User: How can a small protein grip a surface where an exposed strand and greasy side chains lie among charged groups? The target is a MobA-like NTP transferase domain-containing protein from Candidatus Marsarchaeota group 2.

Target sequence: MDFGCLILAAGEGRRMGTQKLLLELDGKPILQHVVDTALAVGFREVVVVVGSQSERVISTVNFGSAKVVVNNEFTSGLSSSLKLGLKAFASKPDAYLVMLGDQPLIRPETVRKLLEEHAKTNPLMSIPTYHGRRGNPVVLSSRILGEIQTLSGDVGAKQLLERHPDGVKWIEVDDCGVTLDVDTPEDYKYILEEMKRGHRAP

Starting 83-residue minibinder: RSYEDMNKEEFIEFLKELDAEEIEELLEENGIEIDYENGFLEVFLKSGQSIVYDFESLEEQKYDDENLKSFIYSAIRTVLKYN

Backbone model:
Amino acid sequence: MDFGCLILAAGEGRRMGTQKLLLELDGKPILQHVVDTALAVGFREVVVVVGSQSERVISTVNFGSAKVVVNNEFTSGLSSSLKLGLKAFASKPDAYLVMLGDQPLIRPETVRKLLEEHAKTNPLMSIPTYHGRRGNPVVLSSRILGEIQTLSGDVGAKQLLERHPDGVKWIEVDDCGVTLDVDTPEDYKYILEEMKRGHRAP
Amino acid sequence: RSYEDMNKEEFIEFLKELDAEEIEELLEENGIEIDYENGFLEVFLKSGQSIVYDFESLEEQKYDDENLKSFIYSAIRTVLKYN
Repeated sequence: MDFGCLILAAGEGRRMGTQKLLLELDGKPILQHVVDTALAVGFREVVVVVGSQSERVISTVNFGSAKVVVNNEFTSGLSSSLKLGLKAFASKPDAYLVMLGDQPLIRPETVRKLLEEHAKTNPLMSIPTYHGRRGNPVVLSSRILGEIQTLSGDVGAKQLLERHPDGVKWIEVDDCGVTLDVDTPEDYKYILEEMKRGHRAP
Repeated sequence: RSYEDMNKEEFIEFLKELDAEEIEELLEENGIEIDYENGFLEVFLKSGQSIVYDFESLEEQKYDDENLKSFIYSAIRTVLKYN
């Protein structure tokens, strides 16, 4: 089974008052951790969608072999970035791992487990859980790409989940990083503490 | 190269004086490709980095389109900044 990786990094981070994806965690920007994890897994194609302050993001983060897509309509919500990112793949993978740029603690081993479990049964979606809590990244089958075009606003995968509850494979993982995002200064402080405890492997 | 110092309006006027072959040469010299089917303008930097601009507001683009010319300007600025 062939997988693509899409990183959604177009959000403004308005609650933080700054470009949160460029805040440092262990000496590198938050977004750099996510890109590094995607590249370490070794996807055939990685696409990163940037939007708010894209020039600063592009000049600060080393994207390696990833294709960077600028979403000029990033204020239209998460669904616009998802649609644009999926359209930008040069390949036609069987499924897409969708990562969020503000979740820096997800381990490469967790991503590999999600891909392996998805490949066993080829569901419409595979979604990680940590202690029963729904997380990210999600795996989307190419079979639902047409339905993705009907999404709007900031509610992407949730609409698909509601339409296809029997098409979802839930994958319990031992990685709290799947539920940890940076949305507020308190989130950032919490993630700094988790990093100090050695949660995220290099 | 004289276009490197142009602002957006000057550059769009400059493009209007070029024929299609001249525009294609300009794009090739700067590592820029247009995917009309998907509405993408793709910049291939010397670093190996690929940056994509979405201009899909038009179903079919030509070099004399003001919108496409504006995205070509943006792509050239990206090349000058990062190469």

Reply: It has to replace the hydrogen bonds that the surface makes with water, cover nonpolar atoms and accommodate nearby charges. Every structure and outcome here is a prediction, with no binding measurement behind it.

User: What does swapping E to R at position 42 of the binder do?

Reply: E42, on the binder's second strand, grazes target K67. The design ranks far lower than the start, which remains the incumbent. No reliable bound arrangement emerges, so repulsion between arginine and that lysine is only a plausible guess.

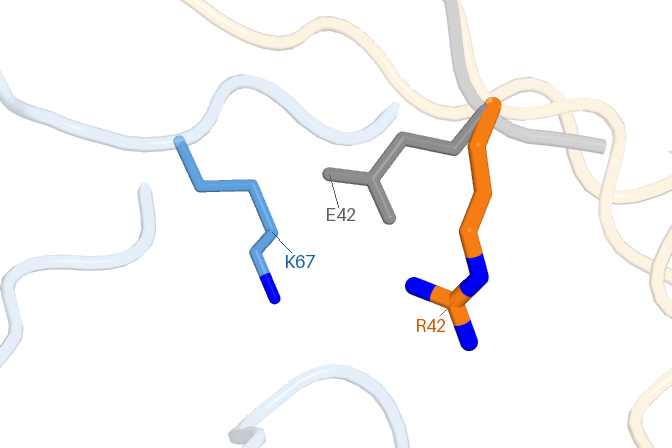
E to R at position 42 near target K67, with the old side chain gray, the new one orange and target residues blue. In every panel, a dashed line is a polar contact in that particular model; the discussion ignores those that don't recur across predictions.

User: What about E to Q at position 42, S to G at position 50 and F to V at position 71 together?

Reply: Binder E42 and F71 brush target K67 and N72 respectively, while S50 pairs its backbone with target V68. This design comes out behind in the prediction. Q42 has no lasting contact, G50 keeps the pairing and V71 still brushes N72. Glycine may loosen the strand, but no swap can be singled out.

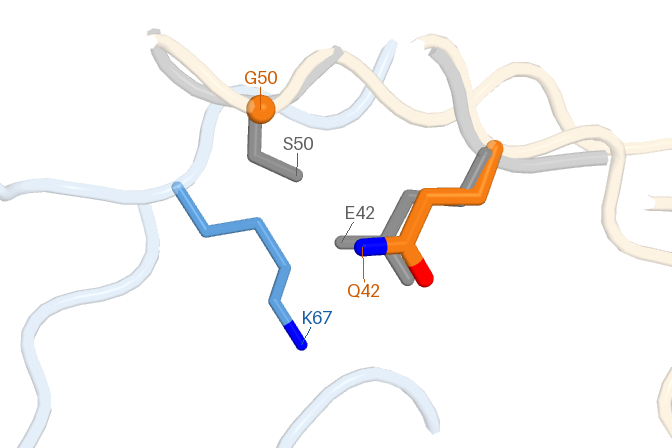
S to G at position 50 and E to Q at position 42, with target K67.

User: And S to I at position 50 alone?

Reply: S50, on the binder's third strand, holds target V68 through its backbone. The swap is predicted to stabilize the complex, making this design the incumbent. I50 keeps that bond and rests against target K67, while binder Y82 shifts its hydrogen bond from the backbone of target E55 to that of S59. Isoleucine suits strands and probably covers the lysine's hydrocarbon stem.

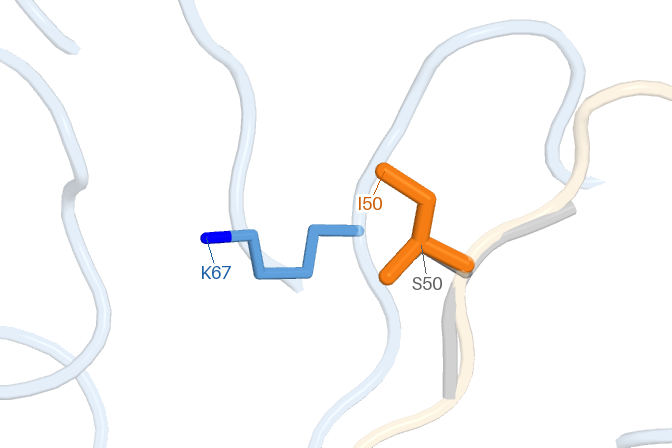
S to I at position 50, beside target K67.

User: With I50 carried forward, how does L to R at position 58 fare?

Reply: Binder L58 sits in a loop, just reaching target E73. The ranking hardly moves, and the incumbent stays. R58 makes equally faint contact, apparently too little for the opposite charges to matter.

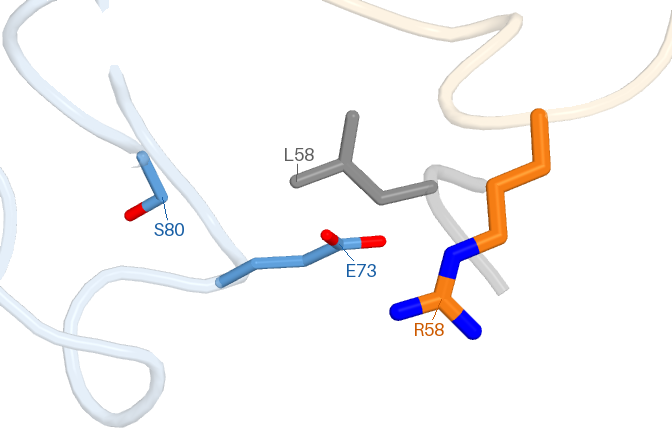
L to R at position 58, with target E73 and S80.

User: Suppose we combine F to Y at position 40, D to T at position 54 and Y to W at position 82?

Reply: Binder F40 nestles against target L84, K87 and A88, D54 meets target L84, and Y82 lies on target I58 and S59. The combination is expected to reduce affinity. Y40 only skims K87, T54 stays on L84, and W82 covers target E55 and I58 without bonding to S59. Binder E42 gains a salt bridge to target K67, while binder N38 stops packing against K87. Poorer burial at position 40 could contribute, though the swaps are not separated.

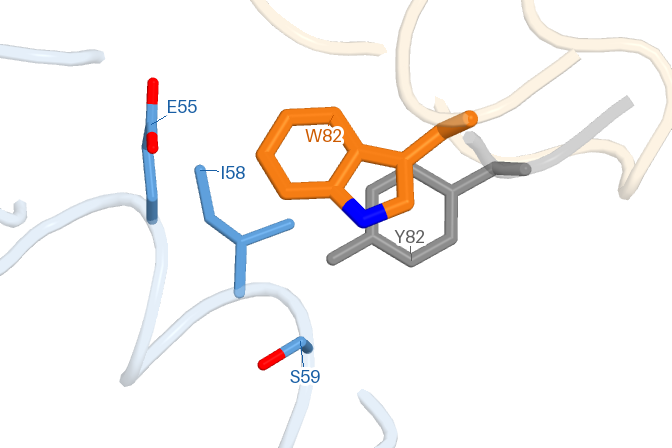
Y to W at position 82, with target E55, I58 and S59.

User: How about Q to G at position 49, D to Y at position 54 and L to H at position 58?

Reply: Binder Q49 hydrogen-bonds to the backbone of target A66, D54 touches target L84, and L58 grazes target E73. The design ranks about level with the incumbent, which is kept. G49 merely brushes target G64, S65 and A66, Y54 lies on L84, and H58 has no steady partner. Binder E42 forms a salt bridge with target K67, but Y82 lets go of target S59. Gains and losses may cancel.

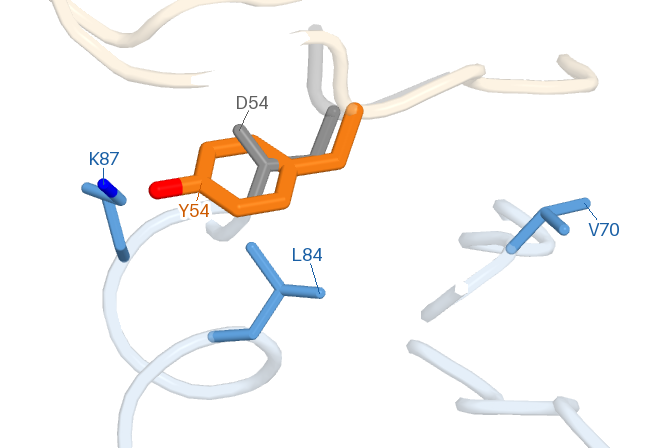
D to Y at position 54, with target V70, L84 and K87.

User: What happens with V to K at position 52?

Reply: Binder V52 lies against target K67 and V69, its backbone paired with target V68 and V70. By the model, this design is far less likely to bind. K52 keeps the pairing and hydrogen-bonds to the backbone of target A88, but brings its positive charge close to K67. Binder N38 also loses its packing against target K87. Repulsion and the cost of burying a charge are the likely problems.

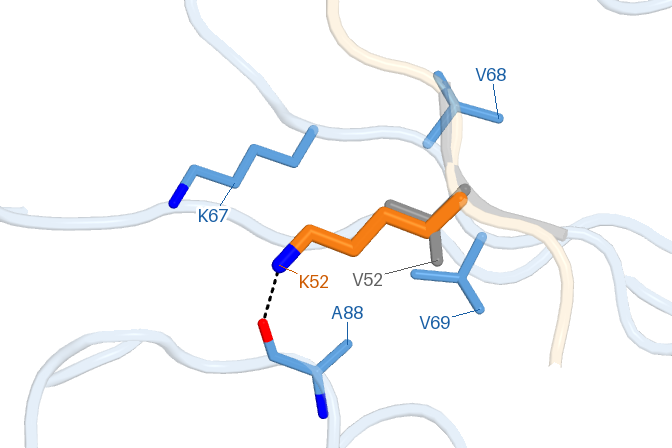
V to K at position 52, among target K67, V68, V69 and A88.

User: And V to I at position 52?

Reply: This replaces the same valine over target K67 and V69. Predicted affinity is essentially unchanged, so valine stays. I52 preserves the packing and backbone bonds, suggesting that either branched, nonpolar side chain serves.

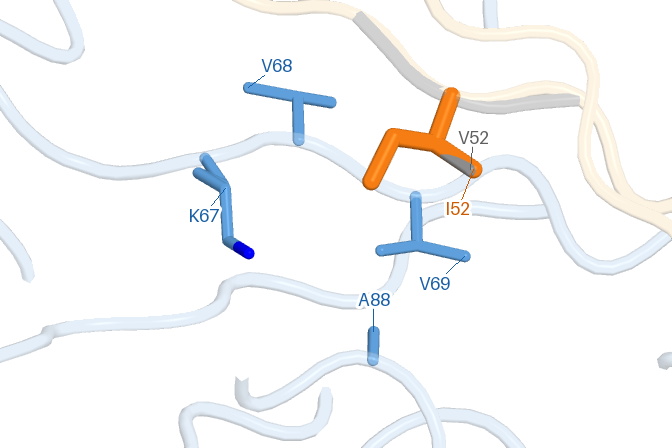
V to I at position 52, among target K67, V68, V69 and A88.

User: Next door, what does I to M at position 51 do?

Reply: Binder I51 leans on I58 in a target helix. The design falls far behind in the prediction. M51 reaches both I58 and target V68, while binder Y82 loses its hold on target S59. That loss also occurs in an earlier design that ranks level, so the contacts explain little. Methionine's flexibility may be a cost.

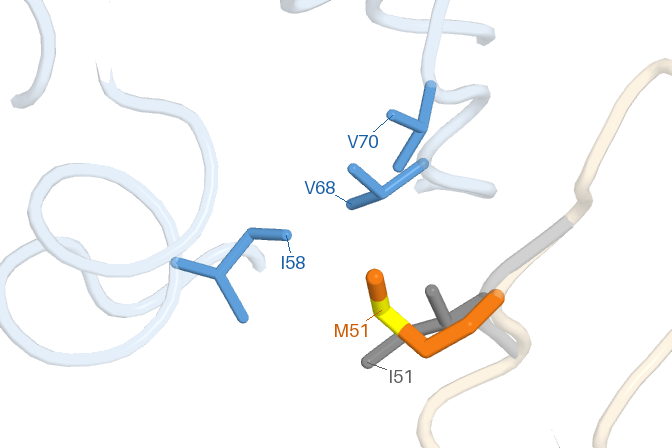
I to M at position 51, with target I58, V68 and V70.

User: What of F to S at position 40?

Reply: From the binder's second strand, F40 covers target L84, K87 and A88. The swap is predicted to destabilize the complex. S40 makes no persistent contact, and binder N38 no longer rests against K87. Serine seems too small and polar to replace the ring.

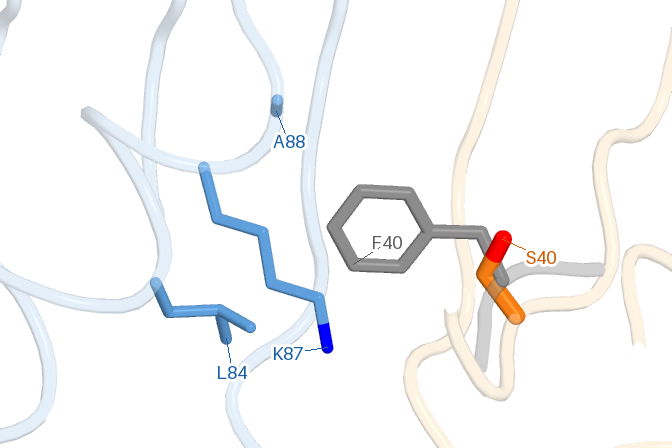
F to S at position 40, facing target L84, K87 and A88.

User: How does Y to H at position 82 compare?

Reply: Y82, on the binder's third helix, contacts target I58 and S59 and bonds to the latter's backbone. The prediction is roughly a tie, leaving the incumbent in place. H82 packs only against S59, which gains a hydrogen bond from binder K81, perhaps offsetting the loss.

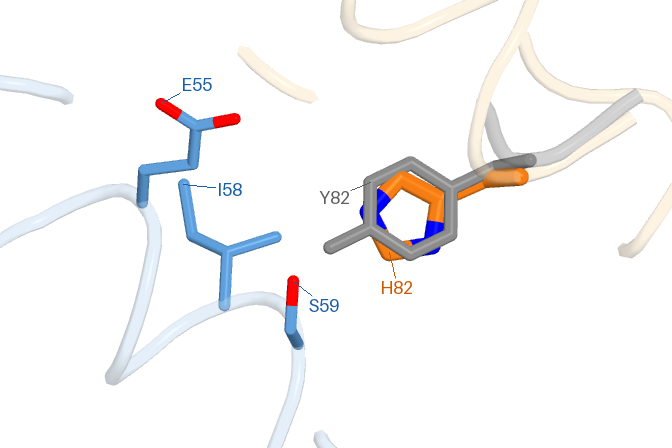
Y to H at position 82, with target E55, I58 and S59.

User: What about D to Y at position 54 by itself?

Reply: D54, on the binder's third strand, sits against target L84. This design ranks higher and becomes the incumbent. Y54 has the same partner, but an aromatic ring probably suits leucine better than a carboxylate does. The result suggests that the accompanying swaps at positions 49 and 58 together mask this benefit in the earlier design.

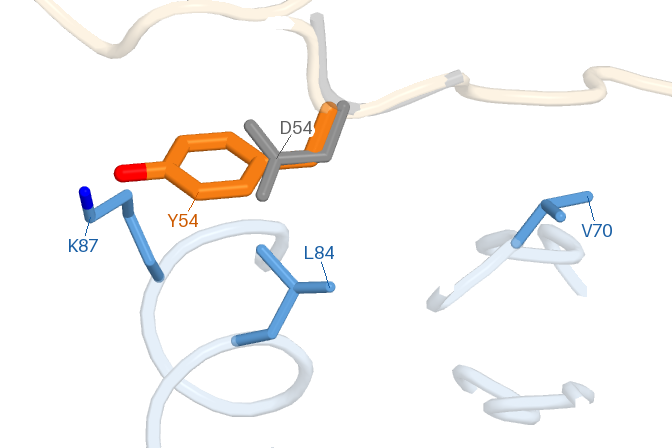
D to Y at position 54, near target V70, L84 and K87.

User: Keeping I50 and Y54, what follows from F to S at position 55, Q to G at position 61 and F to A at position 71?

Reply: Binder F55 has no regular target contact, Q61 skims target K87, and F71 rests on target N72. The swaps are expected to enhance affinity, and all pass into the incumbent. S55 hydrogen-bonds to target E73, as does the backbone of binder E56, despite the nearness of the like charges. Y54 gains backbone pairing with target V70. G61 and A71 have no lasting contacts, and Y82 stops packing against target S59. The strand's end may settle closer to the target, but no single swap can take the credit.

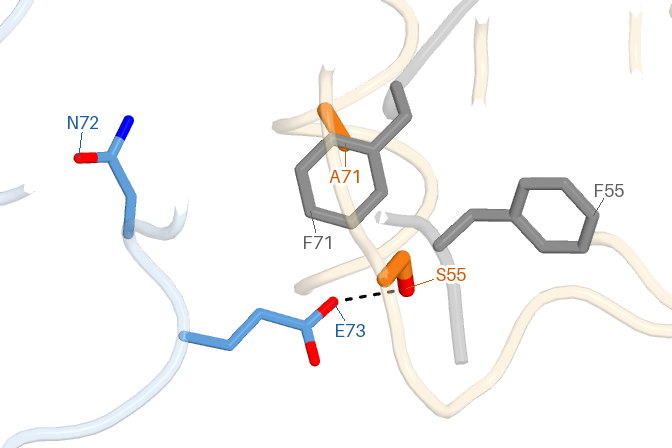
F to S at position 55 and F to A at position 71, with target N72 and E73.

User: On that design, what does F to Q at position 40 do?

Reply: F40 still covers target L84, K87 and A88. The design ranks far lower. Q40 only brushes them, and hydrogen bonds vanish between binder N38 and target K87, binder Y54 and target V70, and binder S55 and target E73. The ring plausibly anchors the wider interface.

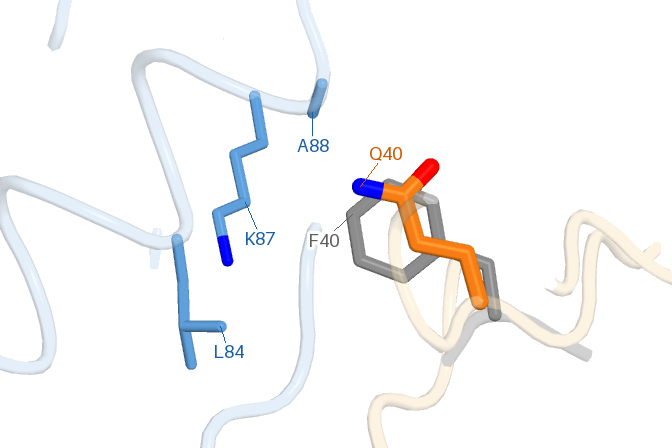
F to Q at position 40, facing target L84, K87 and A88.

User: And S to R at position 55?

Reply: Binder S55 hydrogen-bonds to target E73. The swap is predicted to destabilize the complex severely. R55 finds no steady partner despite the nearby opposite charge, and the backbone bonds from binder Y54 and E56 to target V70 and E73 disappear. Since phenylalanine here also lacks contact, bulk may be the obstacle.

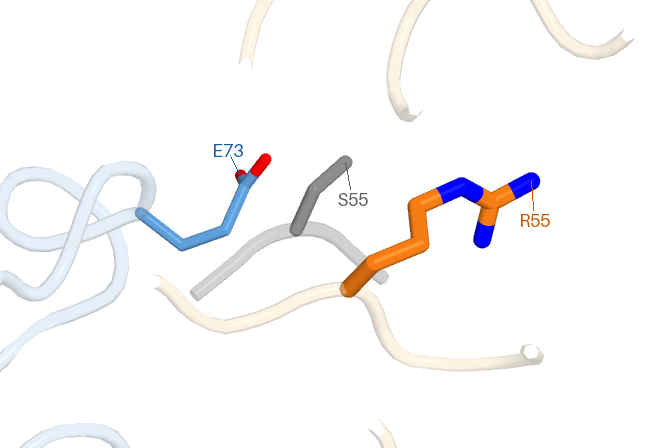
S to R at position 55, near target E73.

User: How about I to L at position 51?

Reply: Binder I51 rests on target I58. The model finds this design about as likely to bind, so isoleucine stays. L51 touches target I58 and V68, just as methionine does, hinting that shape or flexibility accounts for their different outcomes.

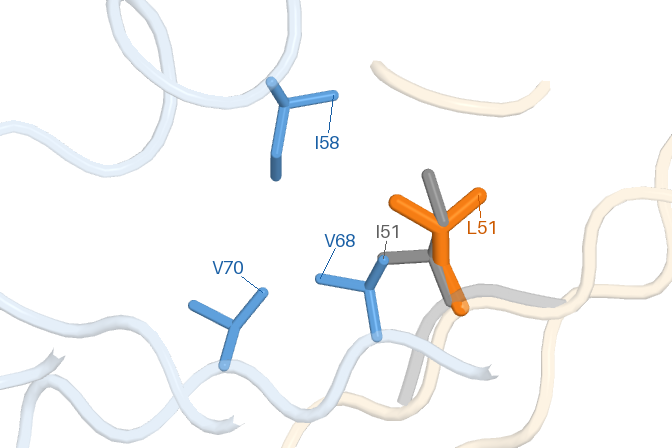
I to L at position 51, with target I58, V68 and V70.

User: Which design is best overall, and what does this target want?

Reply: The incumbent, carrying I50, Y54, S55, G61 and A71, comes out far ahead of the start in the prediction, with a confidently modelled interface.

Its sequence: RSYEDMNKEEFIEFLKELDAEEIEELLEENGIEIDYENGFLEVFLKSGQIIVYYSESLEEGKYDDENLKSAIYSAIRTVLKYN

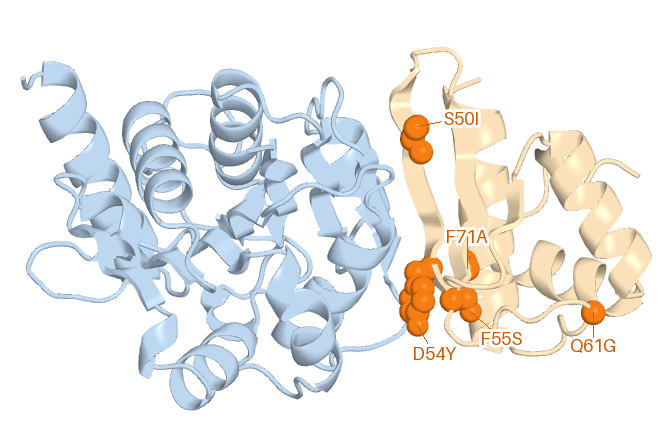
The whole final complex, with the target pale blue, the binder pale orange and side chains that differ from the start as orange spheres.

The predictions favor a binder strand whose backbone pairs with target V68 and V70 through positions 50, 52 and 54. Along it, they prefer isoleucine at 50 against target K67, isoleucine or leucine at 51 against target I58, valine or isoleucine at 52 over target K67 and V69, and tyrosine at 54, which in this design meets target F74 as well as L84. A small hydrogen-bonding serine at 55 suits target E73. Beside that strand, they favor phenylalanine at 40 over target L84, K87 and A88, while position 82 accepts tyrosine or histidine.

They disfavor polar replacements at binder position 40, methionine at 51, bulky arginine at 55, and positive charge at 42 or 52, near target K67.